Interviewer: The target is the DNA mimic protein DMP19 C-terminal domain-containing protein from Pseudomonadota.

Target sequence: MKFSDFSENEEPAFDLFNACHEIVFAGSDGNTEYLERIGSEARLVYLLWCFDGEVHNGGFDQLFFNSLGDHYLEILDGLKIIGALKSAELLEKALRWFPESGPSTNREKRWAQLEPYENNEEYESDLDELDTEFYKYEDNLAGLLHNYVRANKGAKVNA

Starting minibinder: MLSEEEKKEVKEVLKEAKEELEKEKGSEETIYKKALFHHFKFYFTFVGDVTANSFKRFLKLMR

Designer: All structures and outcomes here are computed predictions, with no measurements behind them.

Interviewer: What does I31V/K34A do to the binder?

Designer: It ranks far worse, with no reliable binding pose. The binder's I31 rests against target A142, while K34 forms a salt bridge to target E10 and lies against E11. Shortening both side chains probably sacrifices nonpolar contact and charge pairing together.

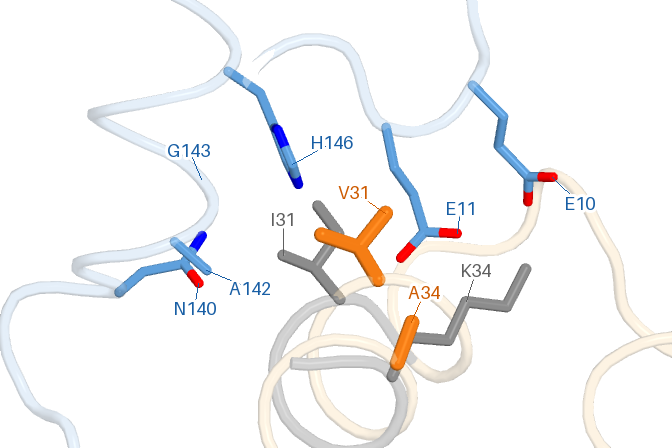
I31V/K34A overlaid on the earlier pose near target E10, E11 and A142, with old side chains gray, new ones orange and target residues blue. Only one of the repeated predictions is pictured each time, with dashes for its possible hydrogen bonds; the text counts only contacts that most of the models share.

Interviewer: And H39I/R57V?

Designer: Predicted affinity is far lower, and the binder's placement becomes uncertain. Its H39 sits against target W49 and G53 and hydrogen-bonds to D52. Its R57 hydrogen-bonds to target Y135 and the H56 backbone. Isoleucine and valine side chains cannot make those bonds, which may explain the loss.

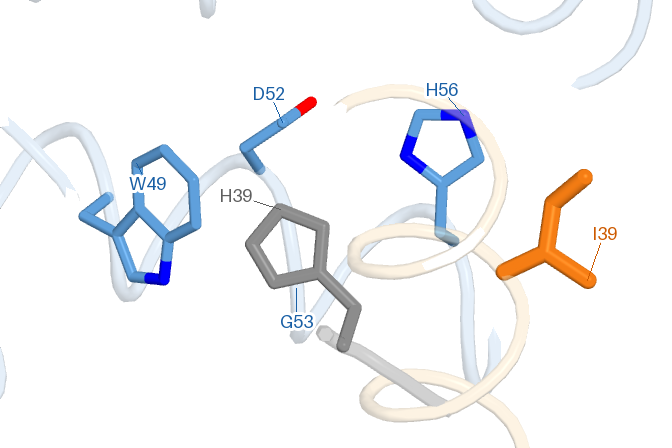
H39I overlaid on the earlier pose, beside target W49, D52, G53 and H56.

Interviewer: How does Y43W/S54A fare?

Designer: It ranks better and becomes the parent sequence, the one that further edits build on. Like the tyrosine, W43 covers target G53, E54 and N57, but it trades hydrogen bonds to E54 for one to the G53 backbone and also reaches Q62. Binder A54 still touches target N57, without serine's hydrogen bond, and binder E28 now meets target N140. The broader ring may fit better, though either edit could be responsible.

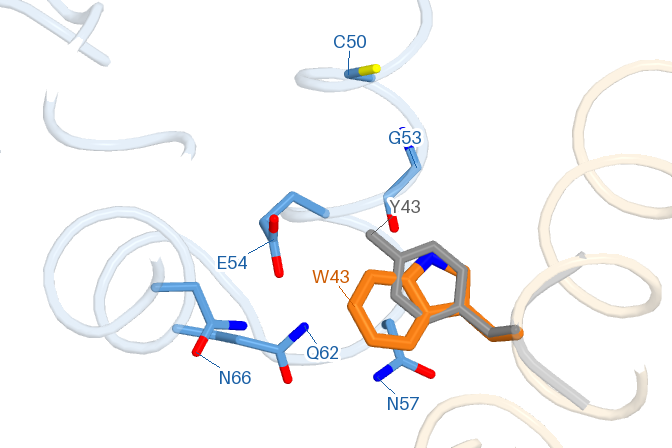
Y43W among target G53, E54, N57 and Q62.

Interviewer: What about Y32N/T51I?

Designer: That is expected to reduce affinity sharply, and no dependable pose emerges. Binder Y32 nestles against target H56 and Y137, hydrogen-bonding to H56 and the Y135 backbone. T51, in a binder loop, hydrogen-bonds with target N57. Asparagine lacks the ring's reach and isoleucine lacks threonine's hydroxyl, so both are plausible causes.

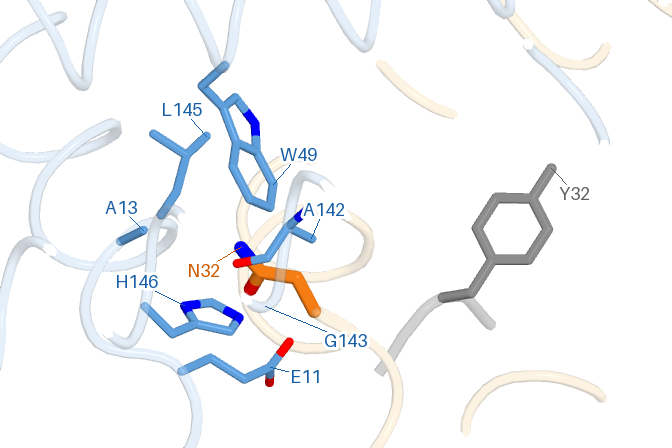
Y32N overlaid on the earlier pose, with target E11, W49, A142 and H146.

Interviewer: What happens with L14I/E28P?

Designer: The variant ranks worse. Binder position 14, in the first helix, has no lasting target contact with either residue. P28 loses the glutamate's contact with target N140, and the backbone hydrogen bond from binder D49 to target N57 also disappears. Proline may disturb the second helix, where it sits.

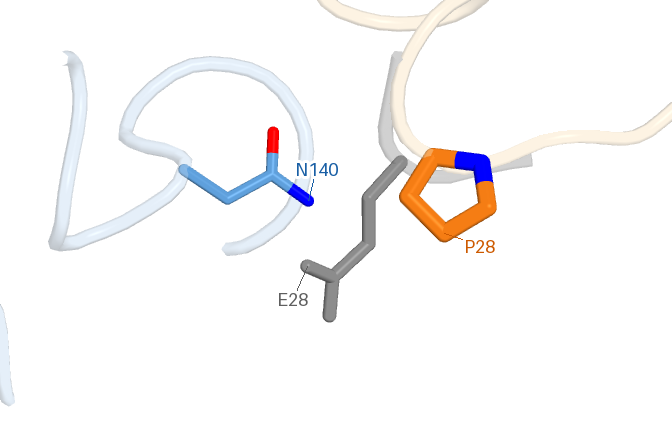
E28P beside target N140.

Interviewer: And I31Y/A54E?

Designer: Predicted affinity is much lower, with no trustworthy pose. Binder I31 lies against target A142, and binder A54 against target N57. A bulky ring and a longer, charged side chain could each crowd these spots.

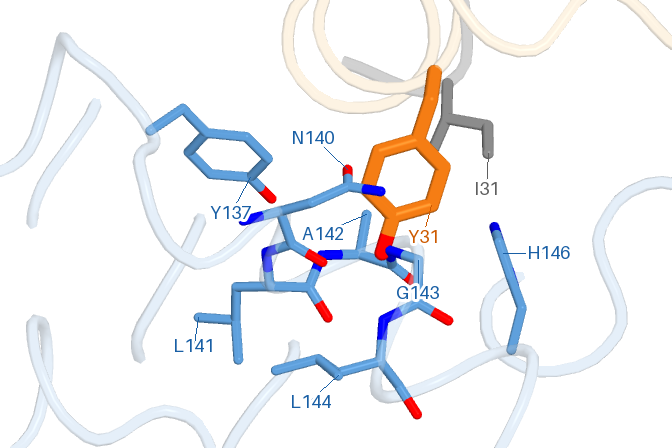
I31Y overlaid on the earlier pose, near target Y137, N140, A142 and H146.

Interviewer: How about S3N/E28P?

Designer: It ranks far worse, and the binder finds no convincing position. Its S3 makes no regular target contact, whereas E28 touches target N140. Both variants carrying E28P fall behind, which casts suspicion on the proline, but the contacts don't explain why this one falls further.

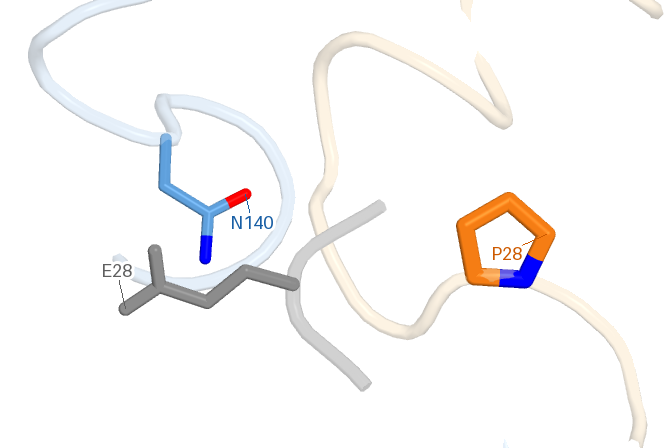
E28P overlaid on the earlier pose, next to target N140.

Interviewer: What comes of L36M/F42Y?

Designer: It is expected to reduce affinity greatly. Binder M36 still meets target H56, and Y42 still lies against target F17 and H21. Elsewhere, binder E28 leaves target N140, Y32 stops packing against target H56, and D49 loses its backbone bond to target N57. An added hydroxyl or a more flexible side chain may subtly change how the helix sits.

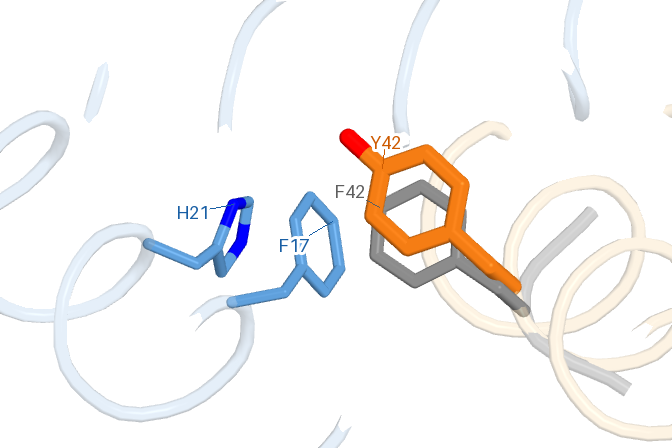
F42Y against target F17 and H21.

Interviewer: And E20K/R57H?

Designer: Predicted affinity is higher, so both edits enter the parent sequence. Binder H57 stays against target Y135 but lacks arginine's hydrogen bond to the H56 backbone, and binder D49 loses its backbone bond to target N57. The contacts therefore don't explain the gain. K20 has no stable target contact, though its positive charge might suit this acidic target from a distance.

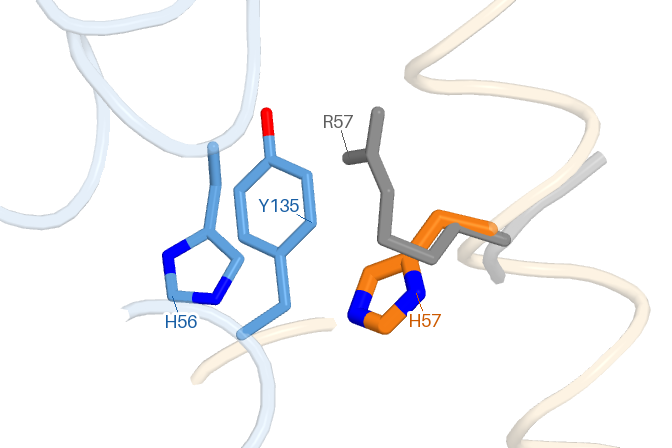
R57H near target H56 and Y135.

Interviewer: What does H38M/H39N do?

Designer: It ranks far below the parent sequence and yields no reliable pose. Binder H38 hydrogen-bonds to target E11 and rests on F14 and W49, while H39 bonds to target D52 beside W49 and G53. Histidine offers a flat ring and polar nitrogens together, which seems to suit this mix of aromatic and acidic residues. Neither replacement has a ring.

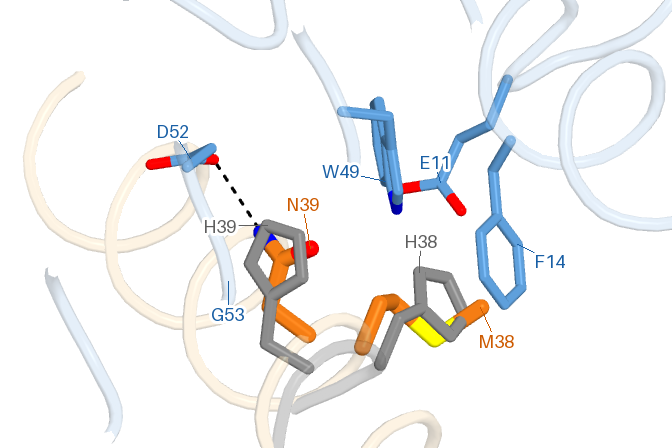
H38M/H39N with target E11, F14, W49, D52 and G53.

Interviewer: How does F46L/D49I compare?

Designer: Predicted affinity is far lower, and the binder shifts on the target. Its F46 lies against target H21 and F25, and its D49 only grazes target N57. Neither replacement keeps a lasting contact. Binder E28 and H38 also lose their packing against target N140 and E11, respectively. The aromatic ring may help hold the helix in place, although the loop edit could also matter.

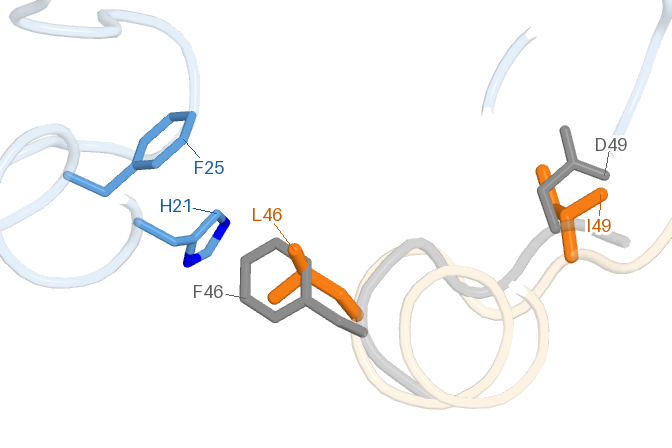
F46L/D49I with target H21 and F25.

Interviewer: And L36R/F46M?

Designer: This variant ranks far worse, with no well-defined pose. Arginine puts a long, charged side chain where binder L36 meets target H56, and methionine removes the ring facing target H21 and F25. Either change could spoil the fit.

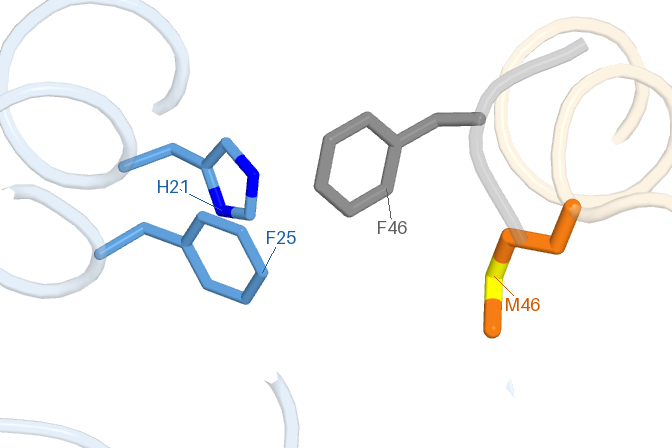
F46M overlaid on the earlier pose, facing target H21 and F25.

Interviewer: What about Y32W/A35Y?

Designer: The pair is expected to reduce affinity markedly, and the pose is uncertain. Tryptophan lacks the hydroxyl that binder Y32 offers near target H56 and Y135. Binder A35 only brushes target W49, D52, Y137 and A142, but with so many neighbors there may be no room for tyrosine.

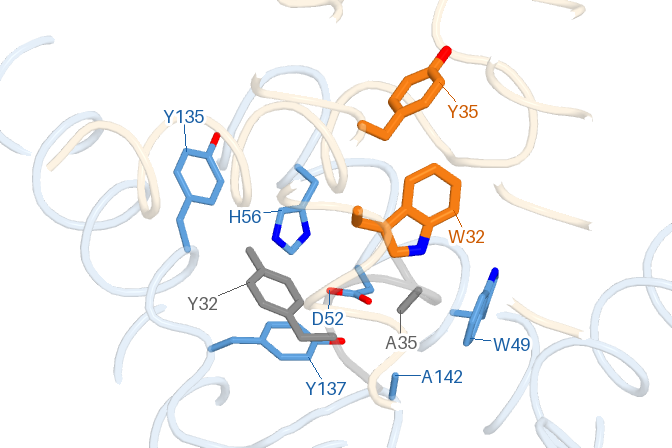
Y32W/A35Y overlaid on the earlier pose, among target W49, D52, H56, Y135, Y137 and A142.

Interviewer: How does Y32L/L36Q turn out?

Designer: It ranks much worse, without a credible pose. Binder Y32 and L36 both press on target H56. Leucine gives up tyrosine's ring and hydroxyl, while glutamine makes the neighboring contact polar, so the fit around that histidine probably suffers.

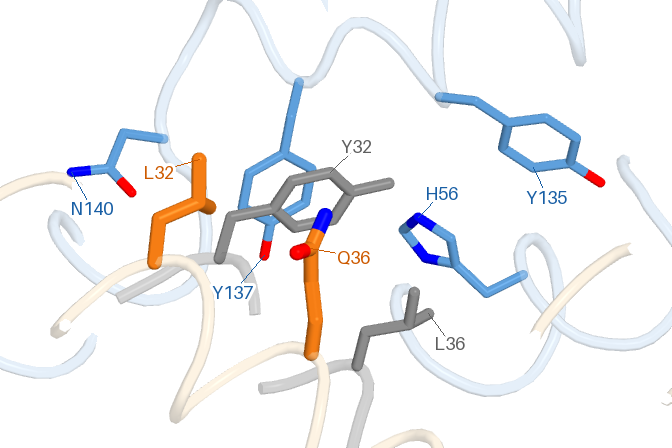
Y32L/L36Q overlaid on the earlier pose, near target H56, Y135 and Y137.

Interviewer: And A35Y/W43N?

Designer: Predicted affinity is far lower, and the binder cannot be placed with confidence. Tyrosine again enters the apparently tight space near target W49 and Y137. Asparagine is probably too small to replace binder W43 across target G53, E54 and N57, where the glycine leaves room for a broad ring.

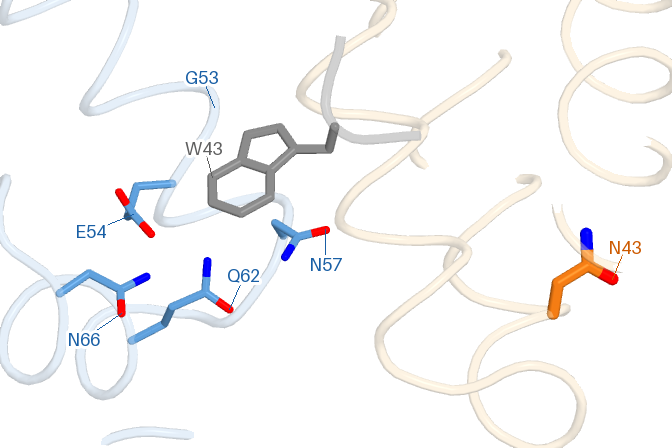
W43N overlaid on the earlier pose, by target G53, E54, N57 and Q62.

Interviewer: What is the result for Y32W/H39S?

Designer: It ranks far worse and has no dependable pose. Tryptophan alters the ring that the binder sets against target H56 and Y137. Serine is likely too short to match binder H39 in covering target W49 and bonding to D52. Their separate effects are unknown.

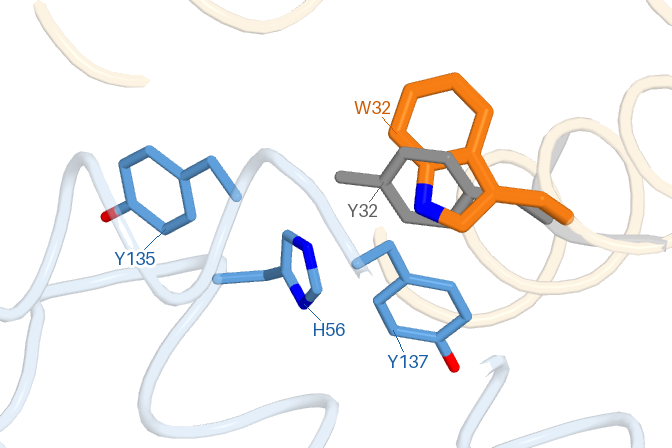
Y32W overlaid on the earlier pose, beside target H56, Y135 and Y137.

Interviewer: How about Y32D/F46Y?

Designer: A large reduction in affinity is expected. Binder D32 keeps contact with target Y137 but loses H56 and the Y135 backbone. Y46 touches target H21 but no longer F25. Binder E28 also leaves target N140, and T51 loses its backbone bond to target N57. Both edited sites seem to cover less of the target.

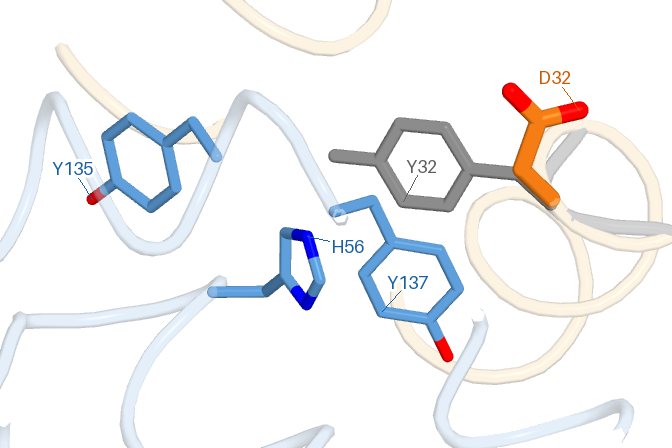
Y32D with target H56, Y135 and Y137.

Interviewer: And V10A/H57R?

Designer: This ranks better and becomes the parent sequence. Binder R57 still lies against target Y135, and now hydrogen-bonds to it and to the H56 backbone. Binder D49 regains its backbone bond to target N57. Binder position 10 has no lasting target contact before or after. Arginine's reach may help, but the opposite swap also appears in an improved variant, so the accompanying edits, E20K and V10A, may be contributing.

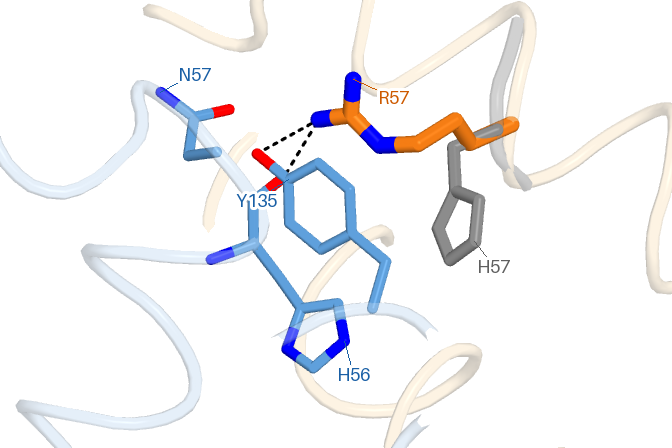
H57R near target H56, N57 and Y135.

Interviewer: What does E12K/K60E do?

Designer: It ranks about the same, so the parent sequence stays. Neither binder position makes regular target contact with either residue, and the charge reversals cancel overall, which may be why little changes.

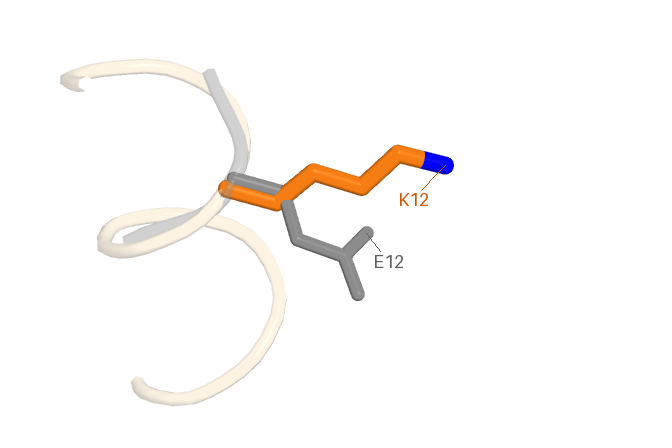
E12K, with no target residue close enough to be drawn.

Interviewer: Which design is best overall?

Designer: The one carrying V10A/E20K/Y43W/S54A, with arginine back at position 57. It ranks far better than the start, and its interface is predicted with confidence.

Final sequence: MLSEEEKKEAKEVLKEAKEKLEKEKGSEETIYKKALFHHFKFWFTFVGDVTANAFKRFLKLMR

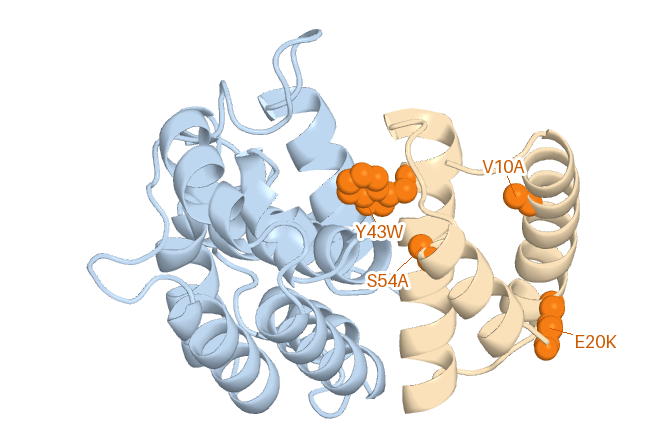
The final complex, with the target pale blue, the binder pale orange and side chains that differ from the start as orange spheres.

Interviewer: What does this target want from a binder?

Designer: The predictions favor a second helix that lays rings along the target: Y32 at target H56 and Y137, H38 and H39 around target W49 with hydrogen bonds to E11 and D52, F42 at target F17 and H21, W43 over target G53, and F46 at target H21 and F25. They also favor nonpolar I31 and L36 against target A142 and H56, a small residue at binder position 35, and a positive K34 for target E10.

Beyond that helix, the favored binder has T51 hydrogen-bonding to target N57, a small A54 beside it, and arginine or histidine at position 57 against target Y135.

The predictions disfavor proline at binder position 28, bulky rings at 31 or 35, replacing Y32, H38, H39 or F46, adding a hydroxyl to F42, and shrinking W43 to a small polar residue. Because every variant pairs edits, these preferences are inferences, best supported at positions 32, 39 and 46, where several different replacements all appear in variants that rank far worse.